Fitting a nanobody to a Bacteroidota ferredoxin subunit

The surface this nanobody covers is a patch of strands and loops, rich in acidic side chains, with arginine, leucine and proline among them. It belongs to a Bacteroidota protein described as the ferredoxin subunit of a nitrite reductase or ring-hydroxylating dioxygenase.

Target sequence: MRPVKSIYSLLACLVFLACSKDTQQRNPFLPEIGFRFDINLNLPLYSPLLTQGNPVFLDNAAVGIRGVFVMNTGFELYRAFEASCPNHAPNSCSTLELDGQVARCSCEDYEYSLFTGQMLNRPDTEERLYDLLEYRANRSGNIVTIQN

Starting nanobody: EVQLVESGGGVVQPGGSLRLSCAASGFTGDRRMDYWYRQAAGIERELIAYIASSGYTHYVDSVKGRFTISRDNSENTMYLQMNSLRAEDTGLYYCARRERRRGSPYLGSSGIKHWGQGTLVTVSS

Every structure and outcome here is predicted, and none is measured. Numbering runs sequentially along each chain, not by an antibody scheme, and residues are the nanobody's unless assigned to the target. Each design is built from, and compared with, the best so far, called the incumbent.

What do Tyr56Ala in CDR2 and Arg102Lys in CDR3 do? The modelled interface deteriorates sharply, leaving no reliable pose. Alanine removes the ring that lies against target Cys107 and Glu108, while lysine keeps the positive charge that sits near target Arg104. Lost packing is a plausible cause.

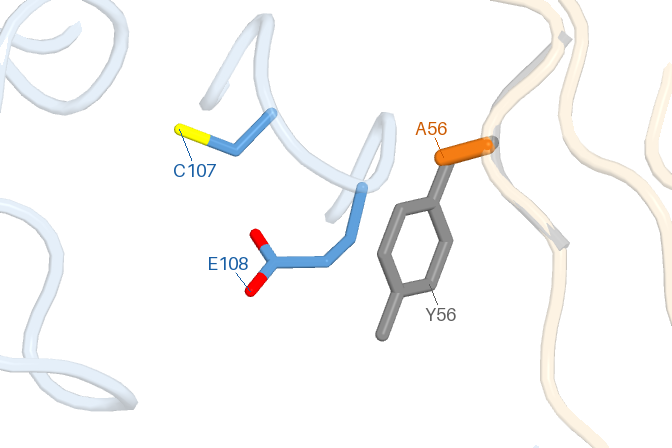
Tyr56Ala is shown with target Cys107 and Glu108, the old side chain in gray, the new in orange and the target in blue. Only one of the repeated predictions is pictured each time, with dashes for its possible hydrogen bonds; the description keeps to bonds found in a majority of the models.

How about Arg31Phe in CDR1 with Arg102Ser? This design comes out far behind in the prediction and cannot be placed reliably. It removes two positive charges near target Arg104, but also gives up Arg31's salt bridge to target Asp99.

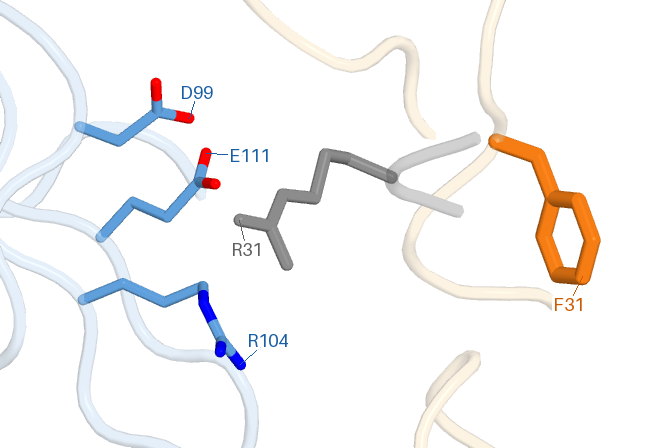
Arg31Phe appears with target Asp99, Arg104 and Glu111.

Does CDR2 accept Tyr50Lys and Tyr56Arg? The prediction puts them far behind, without a settled pose. Tyr50 ordinarily hydrogen-bonds to target Tyr110 and rests on target Pro123. Flexible positive side chains may be poor substitutes for the two rings, even on an acidic surface.

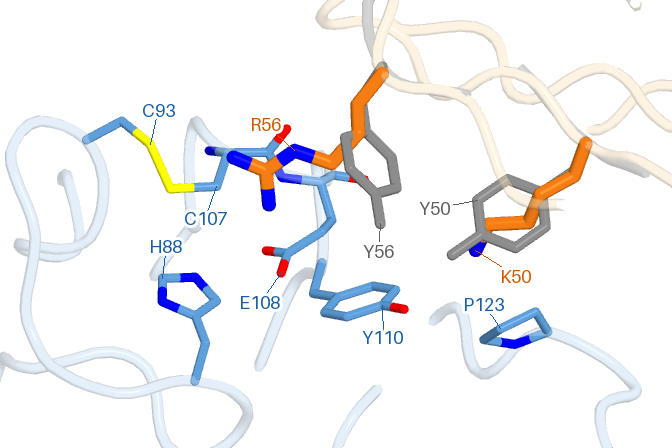
Tyr50Lys and Tyr56Arg are drawn with target Cys107, Glu108, Tyr110 and Pro123.

What follows from Arg31Tyr with Arg98Tyr in CDR3? The modelled interface improves greatly, and this design becomes the incumbent. Tyr31 trades the salt bridge and the like-charge pairing for packing against target Arg104 and Glu111. Tyr98 loses arginine's hydrogen bond to the backbone of target Asn121, but forms one to target Glu111 and lies against target Glu111, Leu120 and Asn121. Elsewhere, Tyr35 picks up a bond to that backbone and meets target Pro123, while Leu47 reaches target Thr125. Neither mutation can be credited alone.

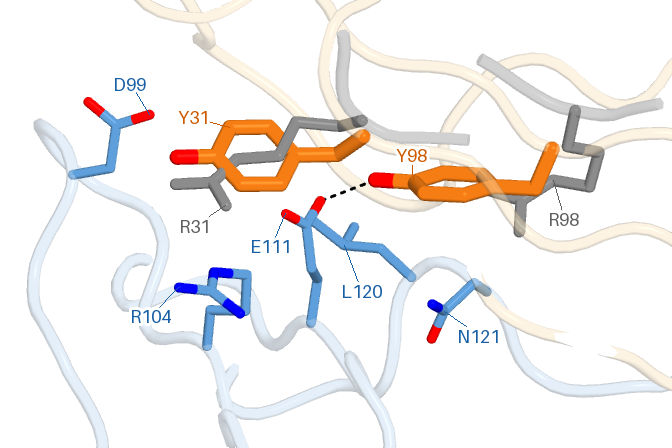
Arg98Tyr and Arg31Tyr appear with target Asp99, Arg104, Glu111, Leu120 and Asn121.

Can other rings serve, as in Tyr31Trp and Tyr98Phe? The pair falls far behind in the prediction. Trp31 makes no lasting contact. Phe98 keeps target Leu120 and Asn121 but, lacking a hydroxyl, loses target Glu111. Aromatic character alone seems insufficient.

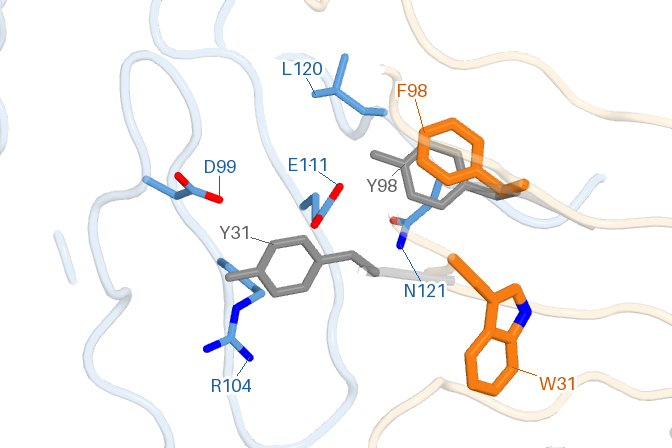
Tyr98Phe and Tyr31Trp appear with target Arg104, Glu111, Leu120 and Asn121.

And Tyr31His with Gly108Ala in CDR3? The modelled interface deteriorates badly, and the pose becomes uncertain. Histidine offers target Arg104 and Glu111 a smaller ring, while alanine may constrain the loop where glycine only grazes target Ser113.

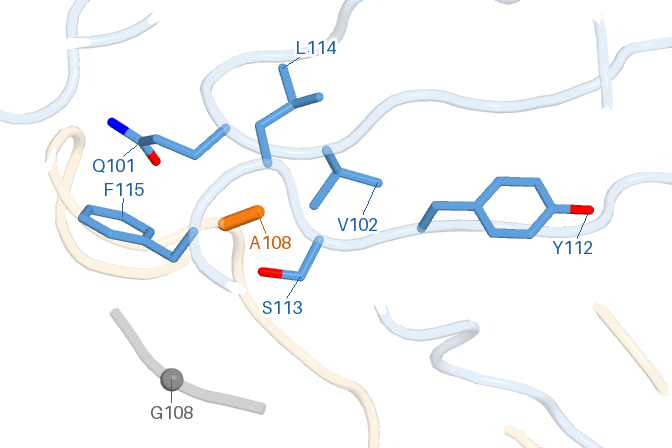
Gly108Ala is shown with target Gln101, Val102, Ser113 and Phe115.

What about Arg101Lys and Tyr106Phe, both in CDR3? They come out ahead in the prediction and are carried forward. Position 101 has no lasting contact before or after. Phe106 stays against target Leu120 but leaves target Ser113. Elsewhere, His58 stops packing against target Glu127, and Arg100 nears target Arg104. These contacts do not explain the gain.

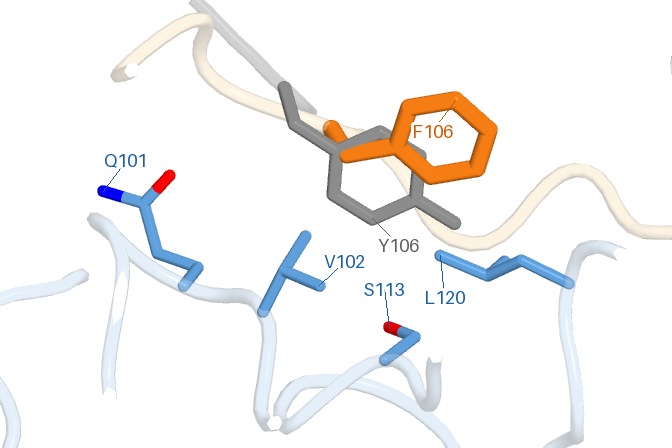
Tyr106Phe is drawn with target Gln101, Val102, Ser113 and Leu120.

How does CDR3 fare with Tyr98Arg and Pro105Tyr? It lands far behind in the prediction, with no dependable pose. Restoring arginine removes the ring spanning target Glu111, Leu120 and Asn121, and replacing a proline that brushes target Gln101 may loosen the loop.

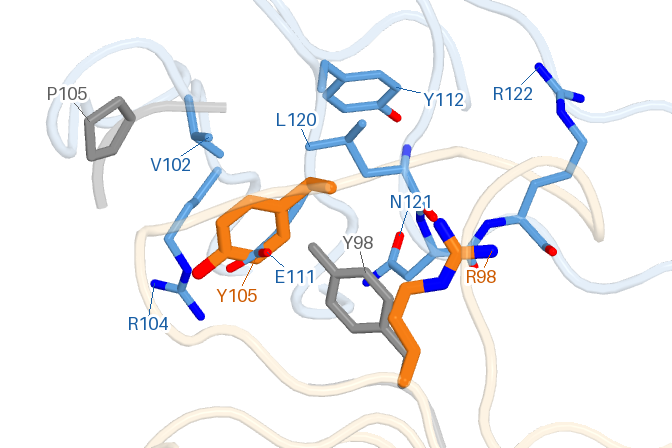
Pro105Tyr and Tyr98Arg appear with target Val102, Glu111, Leu120 and Asn121.

Suppose Pro105Tyr comes with Ile112Pro, also in CDR3? The modelled interface deteriorates steeply. Tyr105 gains packing against target Phe115, and position 112 still has no regular partner. Target Asp109 loses a hydrogen bond from Ser54 and gains one from Ser53's backbone. Moving a proline may reshape the loop at a cost the new contacts cannot repay.

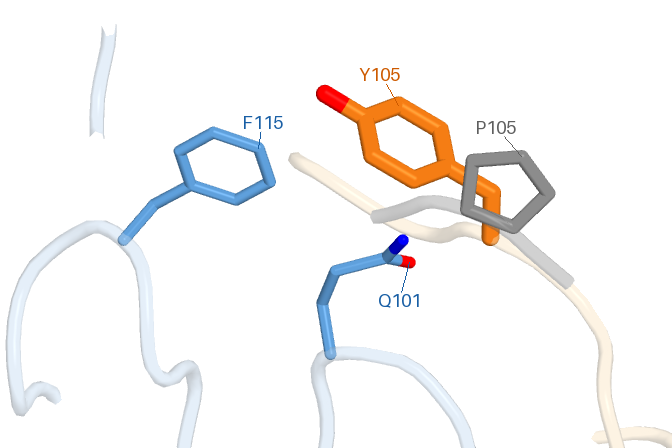
Pro105Tyr is shown with target Gln101 and Phe115.

What comes of Ala52Leu in CDR2 with Gly108Asp? The design trails far behind in the prediction, its placement unresolved. Ala52 sits against target Asp109, where leucine may not fit. Aspartate replaces a glycine with no lasting contact and adds negative charge near an acidic surface.

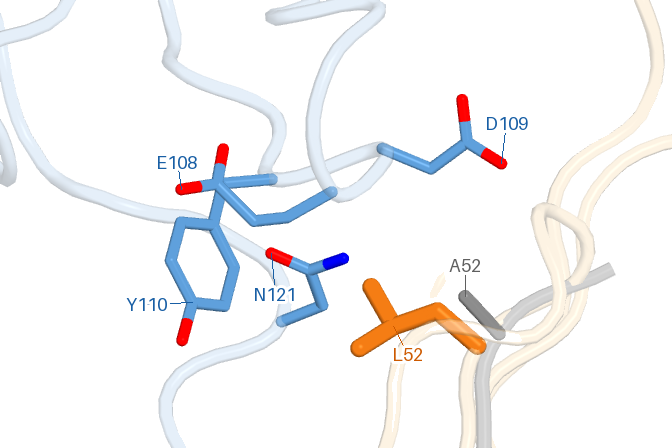
Ala52Leu appears with target Glu108, Asp109, Tyr110 and Asn121.

Where do Tyr35Ser in CDR1 and Tyr56Arg lead? The modelled interface deteriorates severely, and no clear pose emerges. Serine is probably too short to replace Tyr35 at target Asn121 and Pro123, and the ring against target Glu108 goes too.

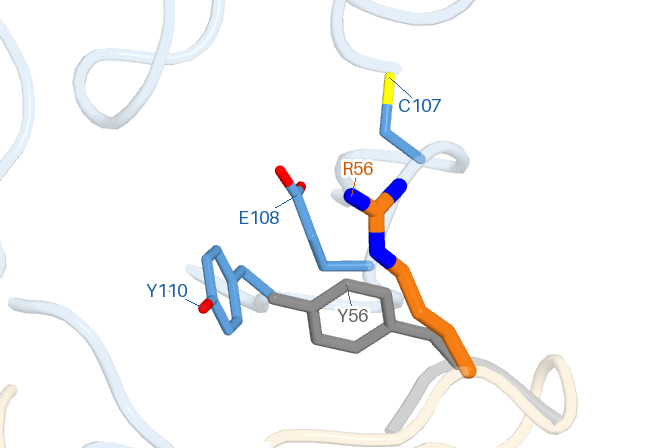
Tyr56Arg is drawn with target Cys107, Glu108 and Tyr110.

What if Tyr50Pro joins Arg100Asn in CDR3? The prediction leaves this design far behind, without a trustworthy pose. Proline removes the aromatic ring at target Tyr110 and Pro123 and may distort the backbone. Neutral asparagine cannot reproduce Arg100's salt bridges to target Asp99 and Glu111.

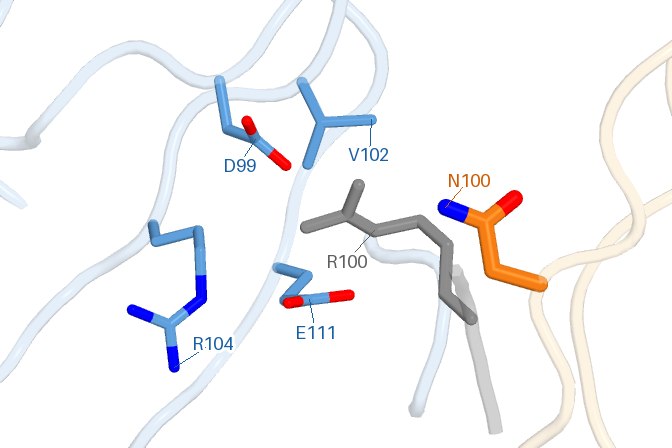
Arg100Asn appears with target Asp99, Val102, Arg104 and Glu111.

How do Tyr56Lys and CDR3's Ser110Val compare with the incumbent? They come out far behind in the prediction. Lys56 swaps packing against target Glu108 for hydrogen bonds to the backbone of target Ser106 and Cys107. Val110 settles against target Leu120, which serine only skims. However, framework Tyr37 loses its bond to the backbone of target Asp124, and the losses may outweigh the gains.

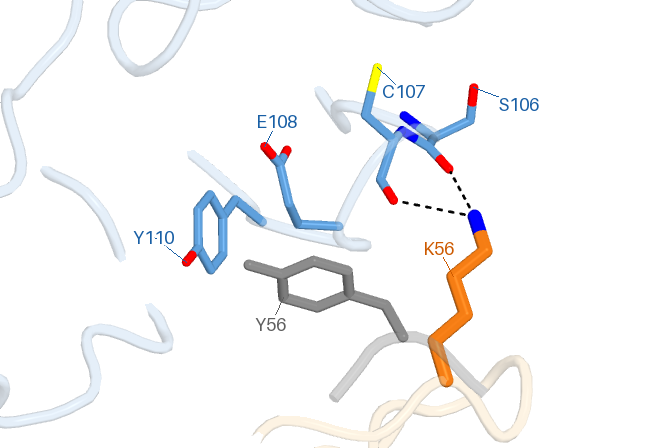
Tyr56Lys is shown with target Ser106, Cys107, Glu108 and Tyr110.

What happens with Met33Tyr in CDR1 and Ala52Arg? The modelled interface deteriorates greatly, with no convincing pose. Met33 fits against target Tyr110 and Asn121, and Ala52 against target Asp109. Bulkier replacements may crowd these spots, even though arginine's charge complements the aspartate.

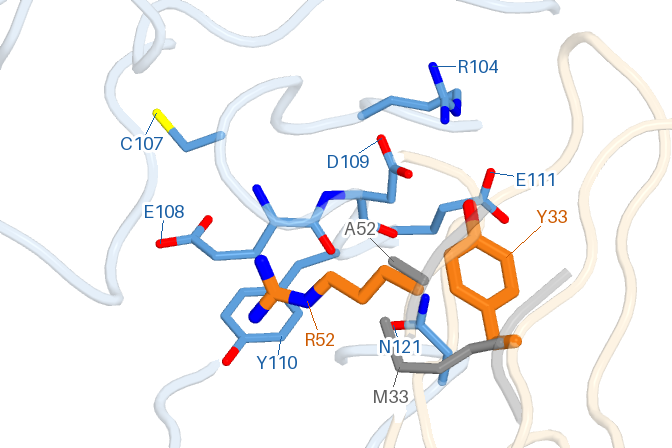
Ala52Arg and Met33Tyr appear with target Asp109, Tyr110 and Asn121.

How about Tyr31Glu with Ser110Ile? This design comes out behind in the prediction. Glu31 gives up packing against target Arg104 and sits against target Glu111 and near target Asp109, where repulsion is likely. Ile110 keeps none of serine's faint contact with target Gln118, Met119 and Leu120.

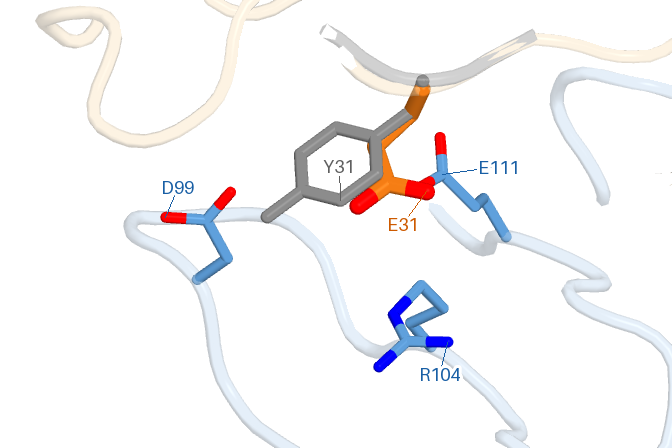
Tyr31Glu is drawn with target Asp99, Arg104 and Glu111.

What do Tyr35Leu and CDR3's Lys113Gly bring? The modelled interface deteriorates sharply, and the pose shifts. Position 35 leaves target Asn121 and Pro123 for target Pro31. Glycine loses lysine's salt bridge to target Asp124 and its bond to the backbone of target Arg122. Tyr31, Met33 and Ser54 also lose contacts, suggesting that one or both replaced residues help orient the nanobody.

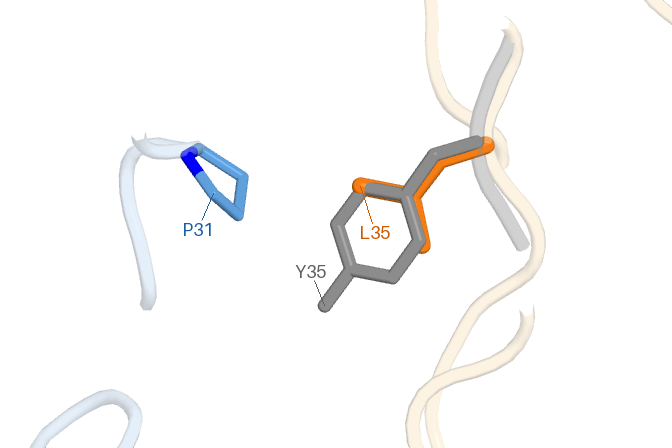
Tyr35Leu is shown with target Pro31.

The best design overall carries Arg31Tyr, Arg98Tyr, Arg101Lys and Tyr106Phe. It comes out far ahead of the start in the prediction, with a confidently modelled interface.

Final nanobody: EVQLVESGGGVVQPGGSLRLSCAASGFTGDYRMDYWYRQAAGIERELIAYIASSGYTHYVDSVKGRFTISRDNSENTMYLQMNSLRAEDTGLYYCARYERKRGSPFLGSSGIKHWGQGTLVTVSS

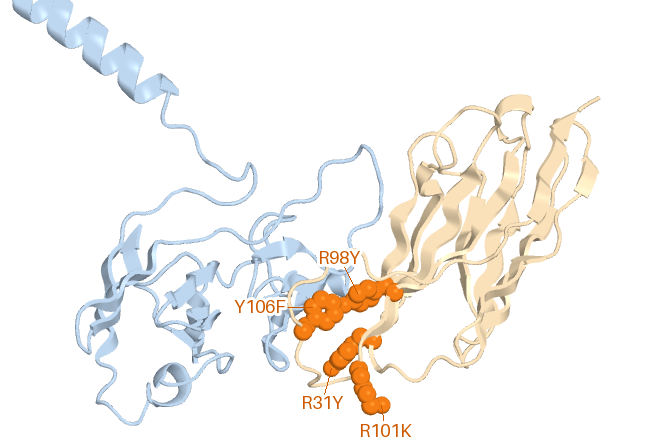
The whole final complex shows the target in pale blue, the nanobody in pale orange and the side chains changed from the start as orange spheres.

What, then, does this target want? The predictions favor tyrosines that both pack and hydrogen-bond: Tyr98 at target Glu111, Tyr35 at target Asn121 and Pro123, Tyr37 at target Asp124, and Tyr50 at target Tyr110. Further rings supply packing, with Tyr31 against target Arg104, Tyr56 against target Glu108, and Phe106 against target Leu120. The favored design keeps positive charges with specific partners, Arg100 for target Asp99 and Glu111 and Lys113 for target Asp124, along with small Ala52 and Ser54 beside target Asp109.

The predictions discourage bulk at position 52, an acid at 31, charged or short replacements for the interface tyrosines, and rearranged prolines or glycines in CDR3. Because the mutations come in pairs, each of these single-position preferences remains an inference.